Side-chain replacements in a nanobody against a HigB toxin

The target is a bacterial type II toxin-antitoxin system HigB family toxin.

Target sequence: MHWYRTLKSAQVGSFAELRALFPSADQVGSLTVFNIGGNTARLIAAVHYNRQKVYIRAVLTHAEYDKGAWKE

Starting nanobody, numbered sequentially along the chain: QVQLVESGGRLVQTGGSLRLSCAASGDTSSILLMGWFRQAPGKEREFVAAIYWSVGIPYYADSVAGRFTISRDNAKNTVALQMNSLKPEDTAIYYCAAELLGNPDDDFDYWGQGTQVTVSS

Predicted complex (target, then binder):
Amino acid sequence: MHWYRTLKSAQVGSFAELRALFPSADQVGSLTVFNIGGNTARLIAAVHYNRQKVYIRAVLTHAEYDKGAWKE
Amino acid sequence: QVQLVESGGRLVQTGGSLRLSCAASGDTSSILLMGWFRQAPGKEREFVAAIYWSVGIPYYADSVAGRFTISRDNAKNTVALQMNSLKPEDTAIYYCAAELLGNPDDDFDYWGQGTQVTVSS
Repeated sequence: MHWYRTLKSAQVGSFAELRALFPSADQVGSLTVFNIGGNTARLIAAVHYNRQKVYIRAVLTHAEYDKGAWKE
Repeated sequence: QVQLVESGGRLVQTGGSLRLSCAASGDTSSILLMGWFRQAPGKEREFVAAIYWSVGIPYYADSVAGRFTISRDNAKNTVALQMNSLKPEDTAIYYCAAELLGNPDDDFDYWGQGTQVTVSS
């Protein structure tokens, strides 16, 4: 996963630093949303900056993402 | 639990084509990625291709980009690897693998038995 290797190697400490690497990333509550596949899908992750951990919750189509079920 | 069964490996000539298949069974709802790795004699296992299971977005190792195509069949819970323009250096045991949702630092969680691909000159 190219985006994950980029994120891990940068060791970002905040969403602001993360967004400098991924300008289209969005923060929704405690979750971070990445665009993958040339913006054809959304990857939902919990990013724990202090522990440098990423937990991937889901990979969704735009239609699935817009329904909002992933927020629960 | 996910079970993976590969098929389709055989002997082919340089420049030929081959299609590998992998059937997944069990709890496939938690799969993040399905993919293919390969291992040639005396070498480390290397990544070949993977596909995001839920959305069908593929990605490839540089060595196979443009020659190999990974795809999934939603109805059959299968992933396939179409290998074109085969070269002797593609000779290896090809393994199907699955990675579950969660921390991507871990290796793939489930592995098939492997299928032999041999490309003769």

All structures and binding effects here are computed, not measured.

Round 1. Engagement of the target by the L33F/P104V variant is predicted to wane relative to the starting design. Both positions keep their partners, and binder Val104 adds backbone hydrogen bonds to target Tyr4 and Val54. Elsewhere a salt bridge forms, but binder Tyr52 leaves target Met1 and binder Asp105 leaves target Tyr4, losses that may outweigh the gains.

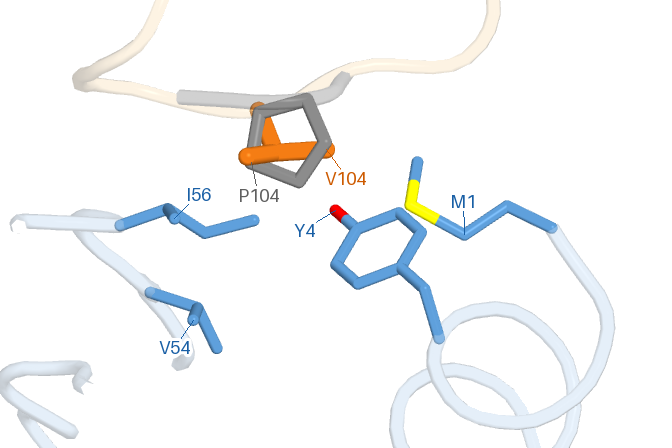
P104V near target Met1, Tyr4, Val54 and Ile56, with the old side chain gray, the new one orange and target residues blue. In every panel, a dashed line is a polar contact in that particular model; the text goes by what most predictions agree on, which may be fewer bonds.

Round 2. For Y52V/G102N, predicted binding is higher, and this variant becomes the parent sequence. In CDR2, the smaller Val52 keeps target Val59 but gives up Met1, Trp3 and Ile36, while binder Tyr59 takes over hydrogen bonding to Trp3. In CDR3, Asn102 preserves the backbone pairing with target Ile56 and adds a hydrogen bond to neighboring Arg57. A second hold on that strand plausibly helps, though the two replacements cannot be credited separately.

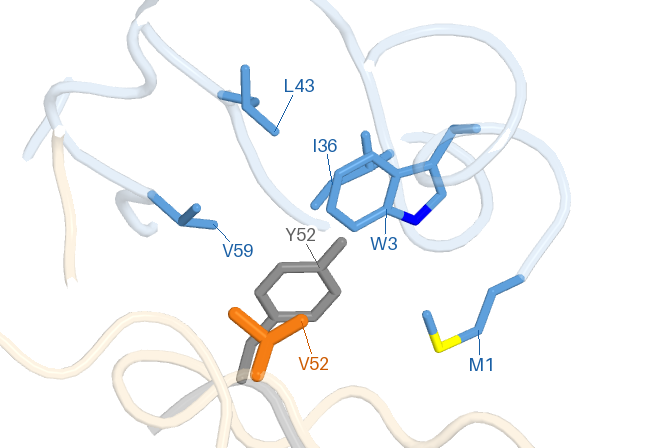
Y52V with target Met1, Trp3, Ile36, Leu43 and Val59.

Round 3. Incorporating A50E/F108Y is expected to reduce affinity. Binder Ala50 only grazes target Met1, whereas Glu50 hydrogen-bonds to its backbone and forms a salt bridge with target Arg5. Binder position 108 stays peripheral. Meanwhile binder Phe47 loses target Met1 and binder Tyr59 loses target Trp3, so the new polar contacts may not repay the lost aromatic ones.

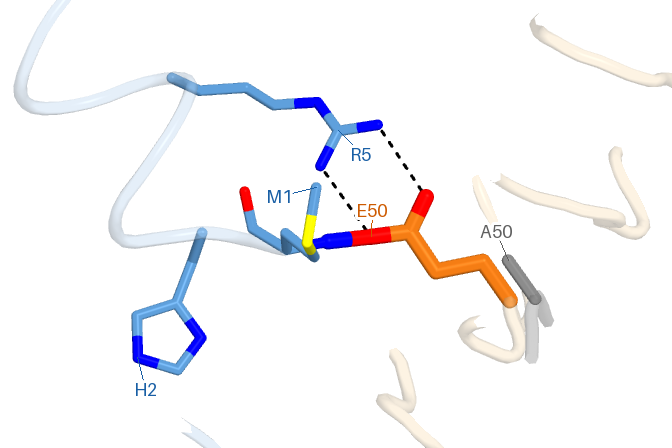
A50E with target Met1, His2 and Arg5.

Round 4. The N102S/P104L variant shows much poorer predicted binding. Binder Ser102 loses both of asparagine's hydrogen bonds, to target Ile56 and Arg57. Where binder Pro104 rests on target Lys53 and Tyr55, leucine instead meets Tyr4, Leu7, Lys8 and Ile56, and the nanobody shifts. The new packing apparently cannot make up for loosening CDR3 from the target strand.

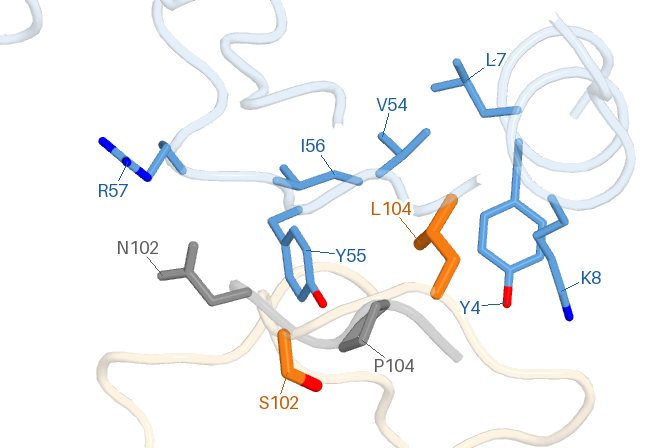
N102S/P104L with target Tyr4, Leu7, Lys8 and Val54 through Arg57.

Round 5. The computed binding verdict for E99L in the binder: greatly worsened. In the parent sequence, Glu99 lies against target Tyr4, hydrogen-bonds to it and pairs with the positive charge of target Lys8. Leucine can make neither polar interaction and finds no lasting contact, and the binder moves. In this background, the carboxylate seems to secure CDR3 to the target helix.

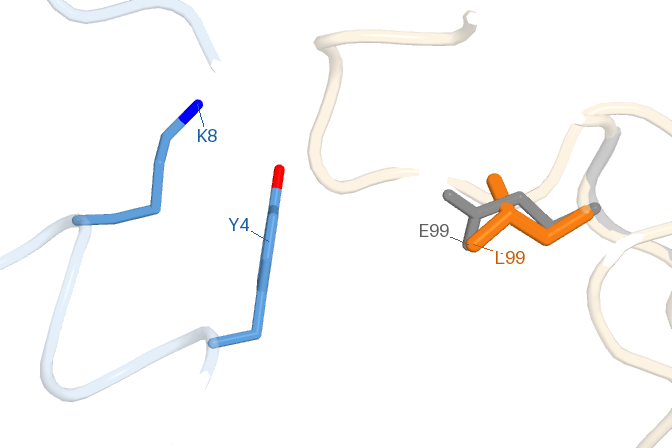
E99L with target Tyr4 and Lys8.

Round 6. The short version for E99M/N102S: much worse binding is predicted. The replacements remove the binder carboxylate that engages target Tyr4 and Lys8 and the amide that reaches target Arg57. The variant cannot be placed reliably, so its contacts are unknown, but weakening the holds on helix and strand together is a plausible cause.

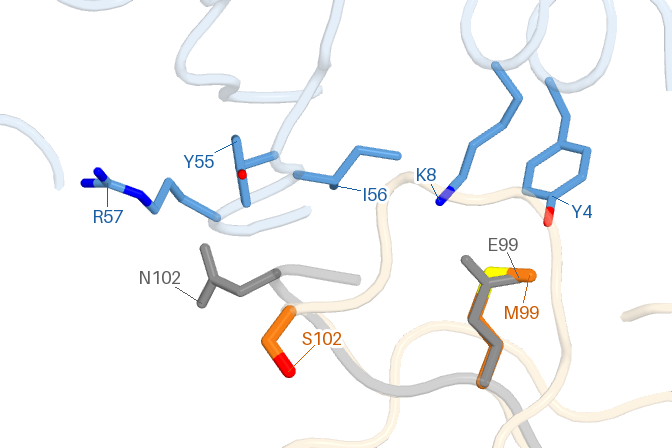
E99M/N102S laid onto the parent's pose, with target Tyr4, Lys8, Tyr55, Ile56 and Arg57.

Round 7. Modelled engagement by the L33A/I57P variant falls sharply. In the parent sequence, Leu33 leans on target Tyr4, and Ile57 covers target Ile36 and Gly37. Alanine shortens a hydrophobic side chain, while proline constrains the backbone and removes its amide hydrogen. Either could be costly, and no trustworthy structure emerges to distinguish them.

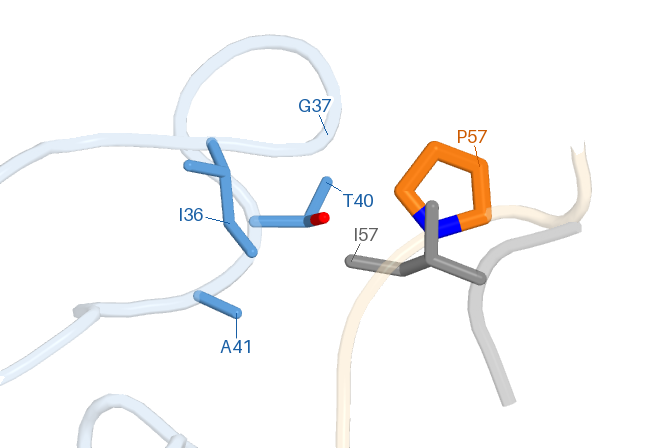
I57P laid onto the parent's pose, with target Ile36, Gly37, Thr40 and Ala41.

Round 8. For P104S/F108M, computed binding is lower. Binder Ser104 keeps target Tyr55 but loses Lys53, and binder Met108 gives up phenylalanine's faint contact with target Tyr4. Binder Asp105 and Asp106 also lose contacts with target Lys8. Proline's ring may both supply packing and shape the loop, though its contribution is not isolated.

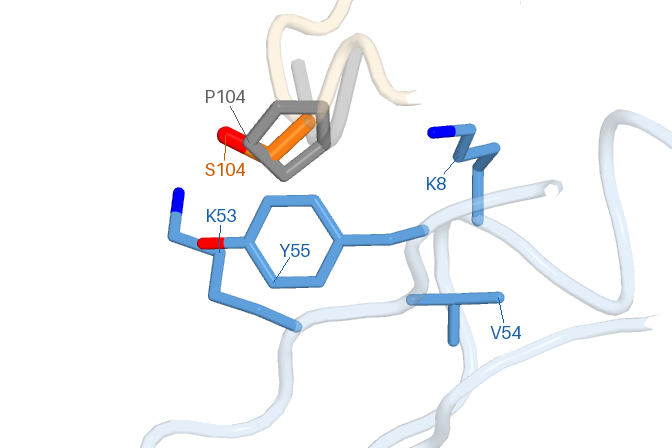
P104S with target Lys8, Lys53, Val54 and Tyr55.

Round 9. Incorporating I57G is predicted to reduce affinity severely. Glycine removes the side chain that covers target Ile36 and Gly37, and no dependable binding arrangement is found. This lone replacement suggests that binder Ile57 matters in itself, through hydrophobic packing or by keeping CDR2 less flexible.

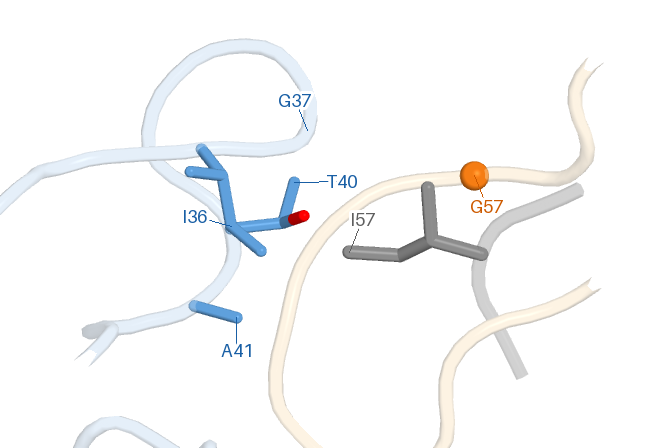
I57G laid onto the parent's pose, with target Ile36, Gly37, Thr40 and Ala41.

Round 10. The D106M variant shows better predicted binding and becomes the parent sequence. Binder Asp106 touches only target Lys8, whereas methionine lies along Tyr4, Leu7 and Lys8, with backbone hydrogen bonds to Tyr4 and Lys8. A flexible, nonpolar side chain appears to suit this helix face, where even lysine offers a hydrocarbon stem. The gain comes despite the loss of other polar links to Lys8, including the salt bridge from binder Glu99.

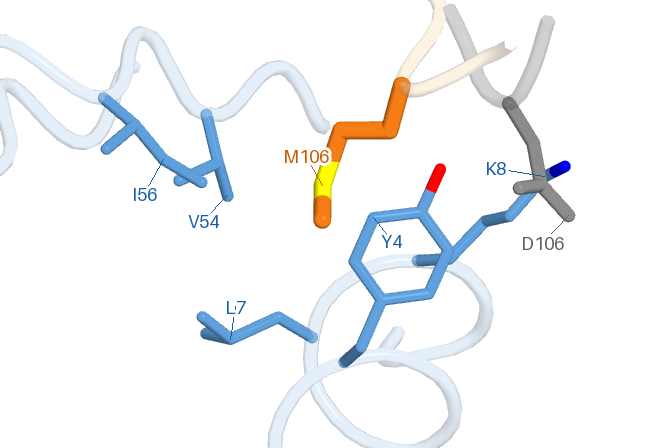
D106M with target Tyr4, Leu7, Lys8, Val54 and Ile56.

Round 11. The predicted binding verdict for L33N: much worsened. Binder Leu33 sits against target Tyr4, which asparagine scarcely reaches. Some packing appears elsewhere, but binder Tyr59 loses its hydrogen bond to target Trp3. Since the two side chains have similar shapes, nonpolar character is probably what this aromatic patch needs.

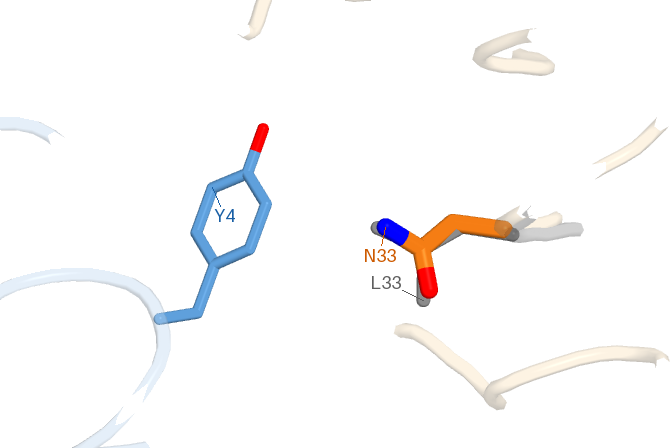
L33N with target Tyr4.

Round 12. The short version for E99F: likely worse binding, by prediction. Phenylalanine still contacts target Tyr4 but lacks glutamate's hydrogen bond, and binder Leu33 trades Tyr4 for target Met1. The bulky ring may be crowding a useful neighbor away.

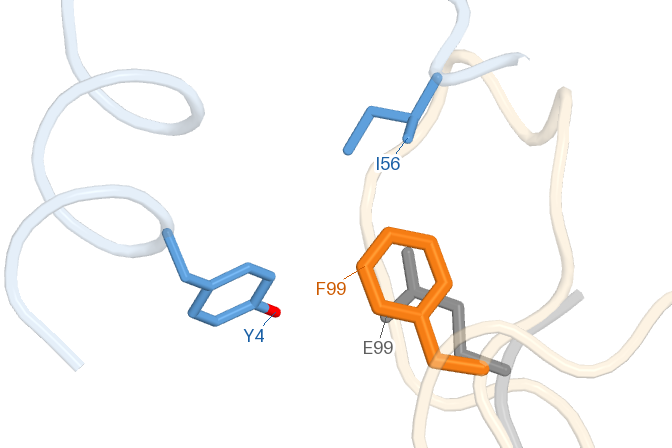
E99F with target Tyr4 and Ile56.

Round 13. Engagement by the L32N/Y59W variant is predicted to drop steeply. In the parent sequence, Leu32 contacts target Ile56, while Tyr59 rests on target Met1 and Trp3 and hydrogen-bonds to the latter. Asparagine makes a hydrophobic position polar, and tryptophan adds bulk while lacking tyrosine's hydroxyl. The modelled complex is too uncertain to show which matters.

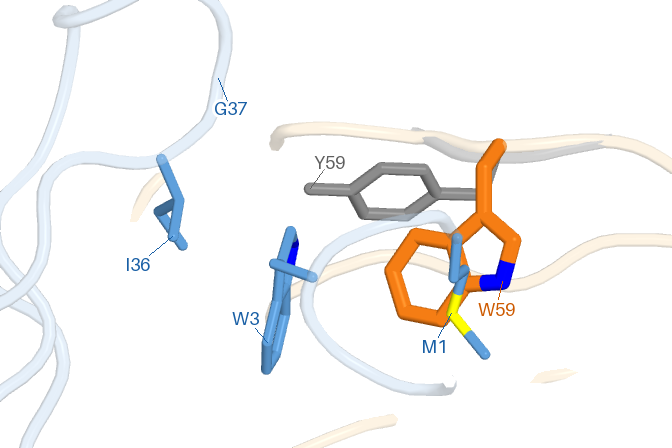
Y59W laid onto the parent's pose, with target Met1, Trp3, Ile36 and Gly37.

Round 14. For S54I/I57V, expected binding is far lower. Binder Ser54 hydrogen-bonds to the backbone of target Val59, which isoleucine merely brushes. Binder Val57 retains the contact with target Gly37, while binder Val55 loses target Leu60. The missing hydroxyl is the most visible explanation, although the shorter side chain at 57 may contribute.

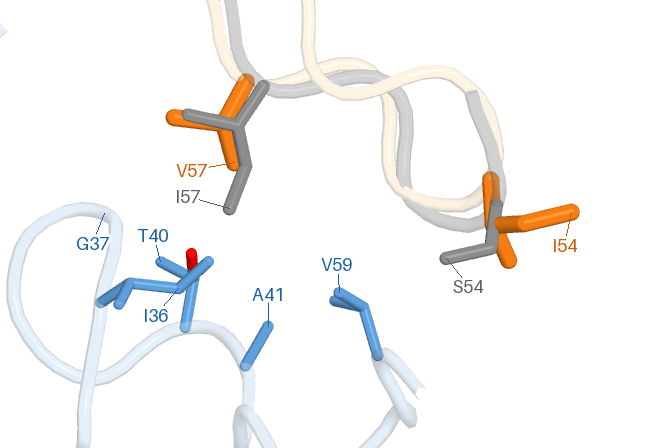
S54I/I57V with target Ile36, Gly37, Thr40, Ala41 and Val59.

Round 15. Incorporating N103S is expected to reduce affinity. Either side chain only skims the target near Val54. Binder Pro104 loses target Lys53, but binder Met106 gains target Val54 and Ile56, so the contacts do not clearly explain the result.

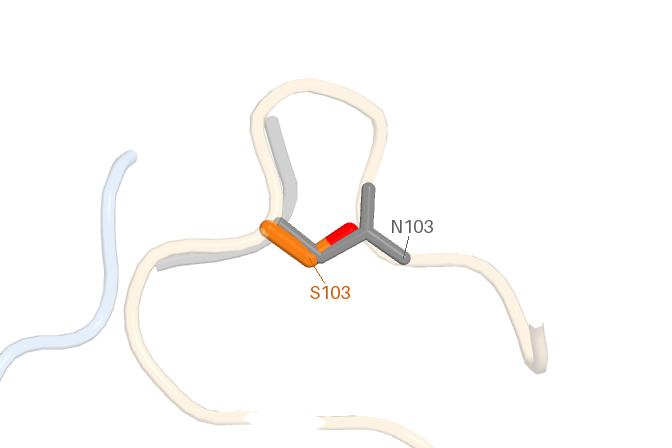
N103S, with no target residue close enough to draw.

Round 16. The M34V/E99L variant shows better computed binding and becomes the parent sequence. Binder position 34 has no lasting target contact before or after, and Leu99 keeps the packing on target Tyr4 without the hydrogen bond. Binder Leu32 and Leu33 now reach target Trp3, and binder Met106 adds target Ile56. Why does this differ from round 5? Glu99 has already lost its salt bridge with D106M, so it may now be easier to replace. Val34 may also reposition CDR1, and no variant separates these explanations.

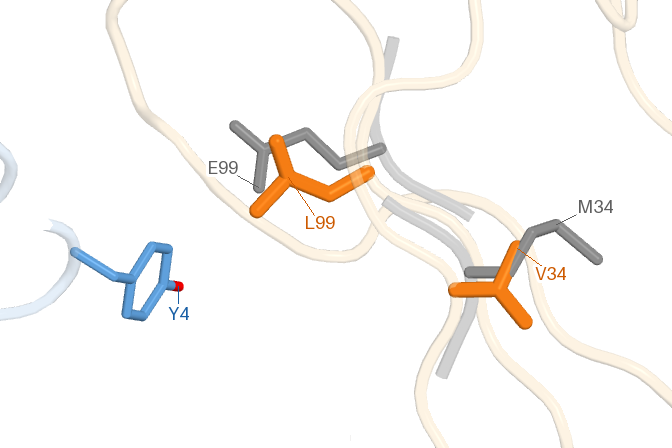
M34V/E99L with target Tyr4.

Round 17. The modelled binding verdict for V55I/F108L: worsened. Binder Val55 nestles among target Ala41, Val59, Leu60 and Thr61, but isoleucine keeps only Val59, suggesting little room for an extra carbon. Binder Leu108 also loses phenylalanine's light touch on target Tyr4, so either replacement may be responsible.

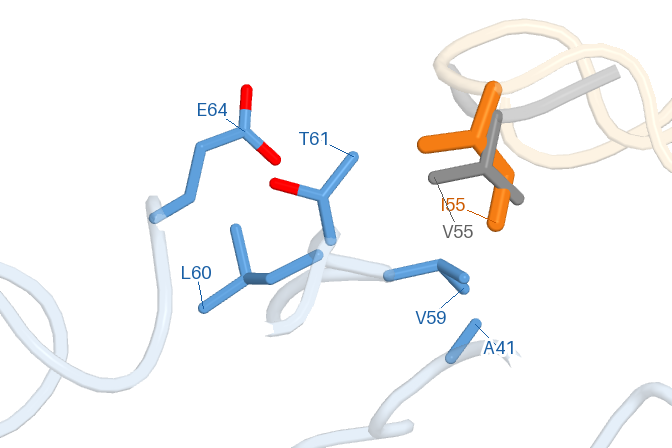
V55I with target Ala41, Val59, Leu60, Thr61 and Glu64.

Round 18. The short version for L32I: worse binding is expected. Isoleucine keeps target Ile56 but exchanges Trp3 for Ala58. Despite some new contacts elsewhere, binder Val55 loses target Leu60 and binder Leu101 loses target Ile56. Branching closer to the backbone seems to fit less well, even at equal size.

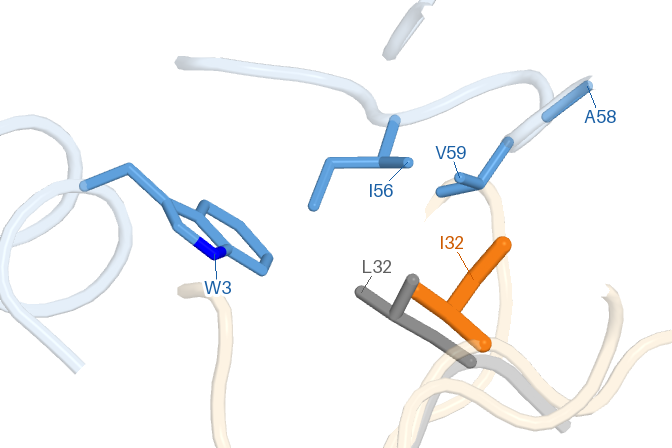
L32I with target Trp3, Ile56, Ala58 and Val59.

The best design is the round 16 variant, carrying M34V/Y52V/E99L/G102N/D106M. Its interface is modelled with confidence, and its predicted binding is far better than that of the starting nanobody.

Final sequence: QVQLVESGGRLVQTGGSLRLSCAASGDTSSILLVGWFRQAPGKEREFVAAIVWSVGIPYYADSVAGRFTISRDNAKNTVALQMNSLKPEDTAIYYCAALLLNNPDMDFDYWGQGTQVTVSS

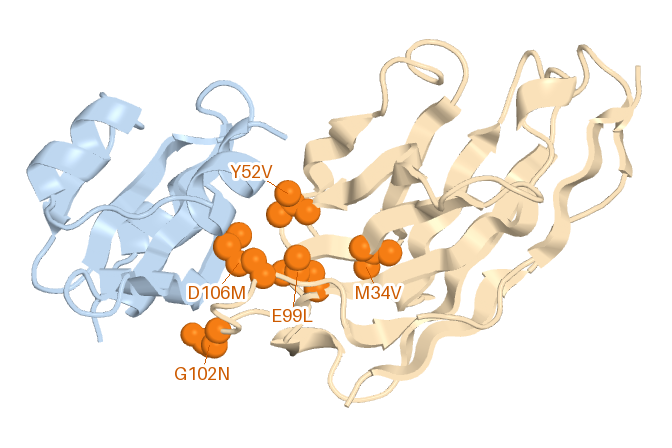
The whole final complex, with the target pale blue, the binder pale orange and side chains that differ from the start as orange spheres.

The predictions favor nonpolar cover for the target's N-terminal helix. Binder Leu32 and Leu33 meet target Trp3, binder Leu33 and Leu99 meet target Tyr4, and binder Met106 spans target Tyr4, Leu7 and Lys8. Leucine at 99 is favored only alongside Val34 and Met106; without them, glutamate does much better. Polar contacts complete this patch, with binder Tyr59 hydrogen-bonding to target Trp3 and binder Asp107 pairing with target Lys8.

Along the target strand, the favored binder has Asn102 paired with the backbone of Ile56, Leu101 against Ile56 and Arg57, and Pro104 on Lys53 and Tyr55. It also retains its own Asn103. In CDR2, it places compact Val52 and Val55 and a hydrogen-bonding Ser54 around target Val59, with Ile57 over target Ile36 and Gly37.

The predictions disfavor a polar residue at binder position 33, glycine at 57, phenylalanine at 99, serine at 103 and isoleucine at 32. Paired replacements argue less directly against a charge at 50, extra bulk at 54, 55 or 59, serine at 102 and removing Pro104. A new contact is best judged together with what it displaces.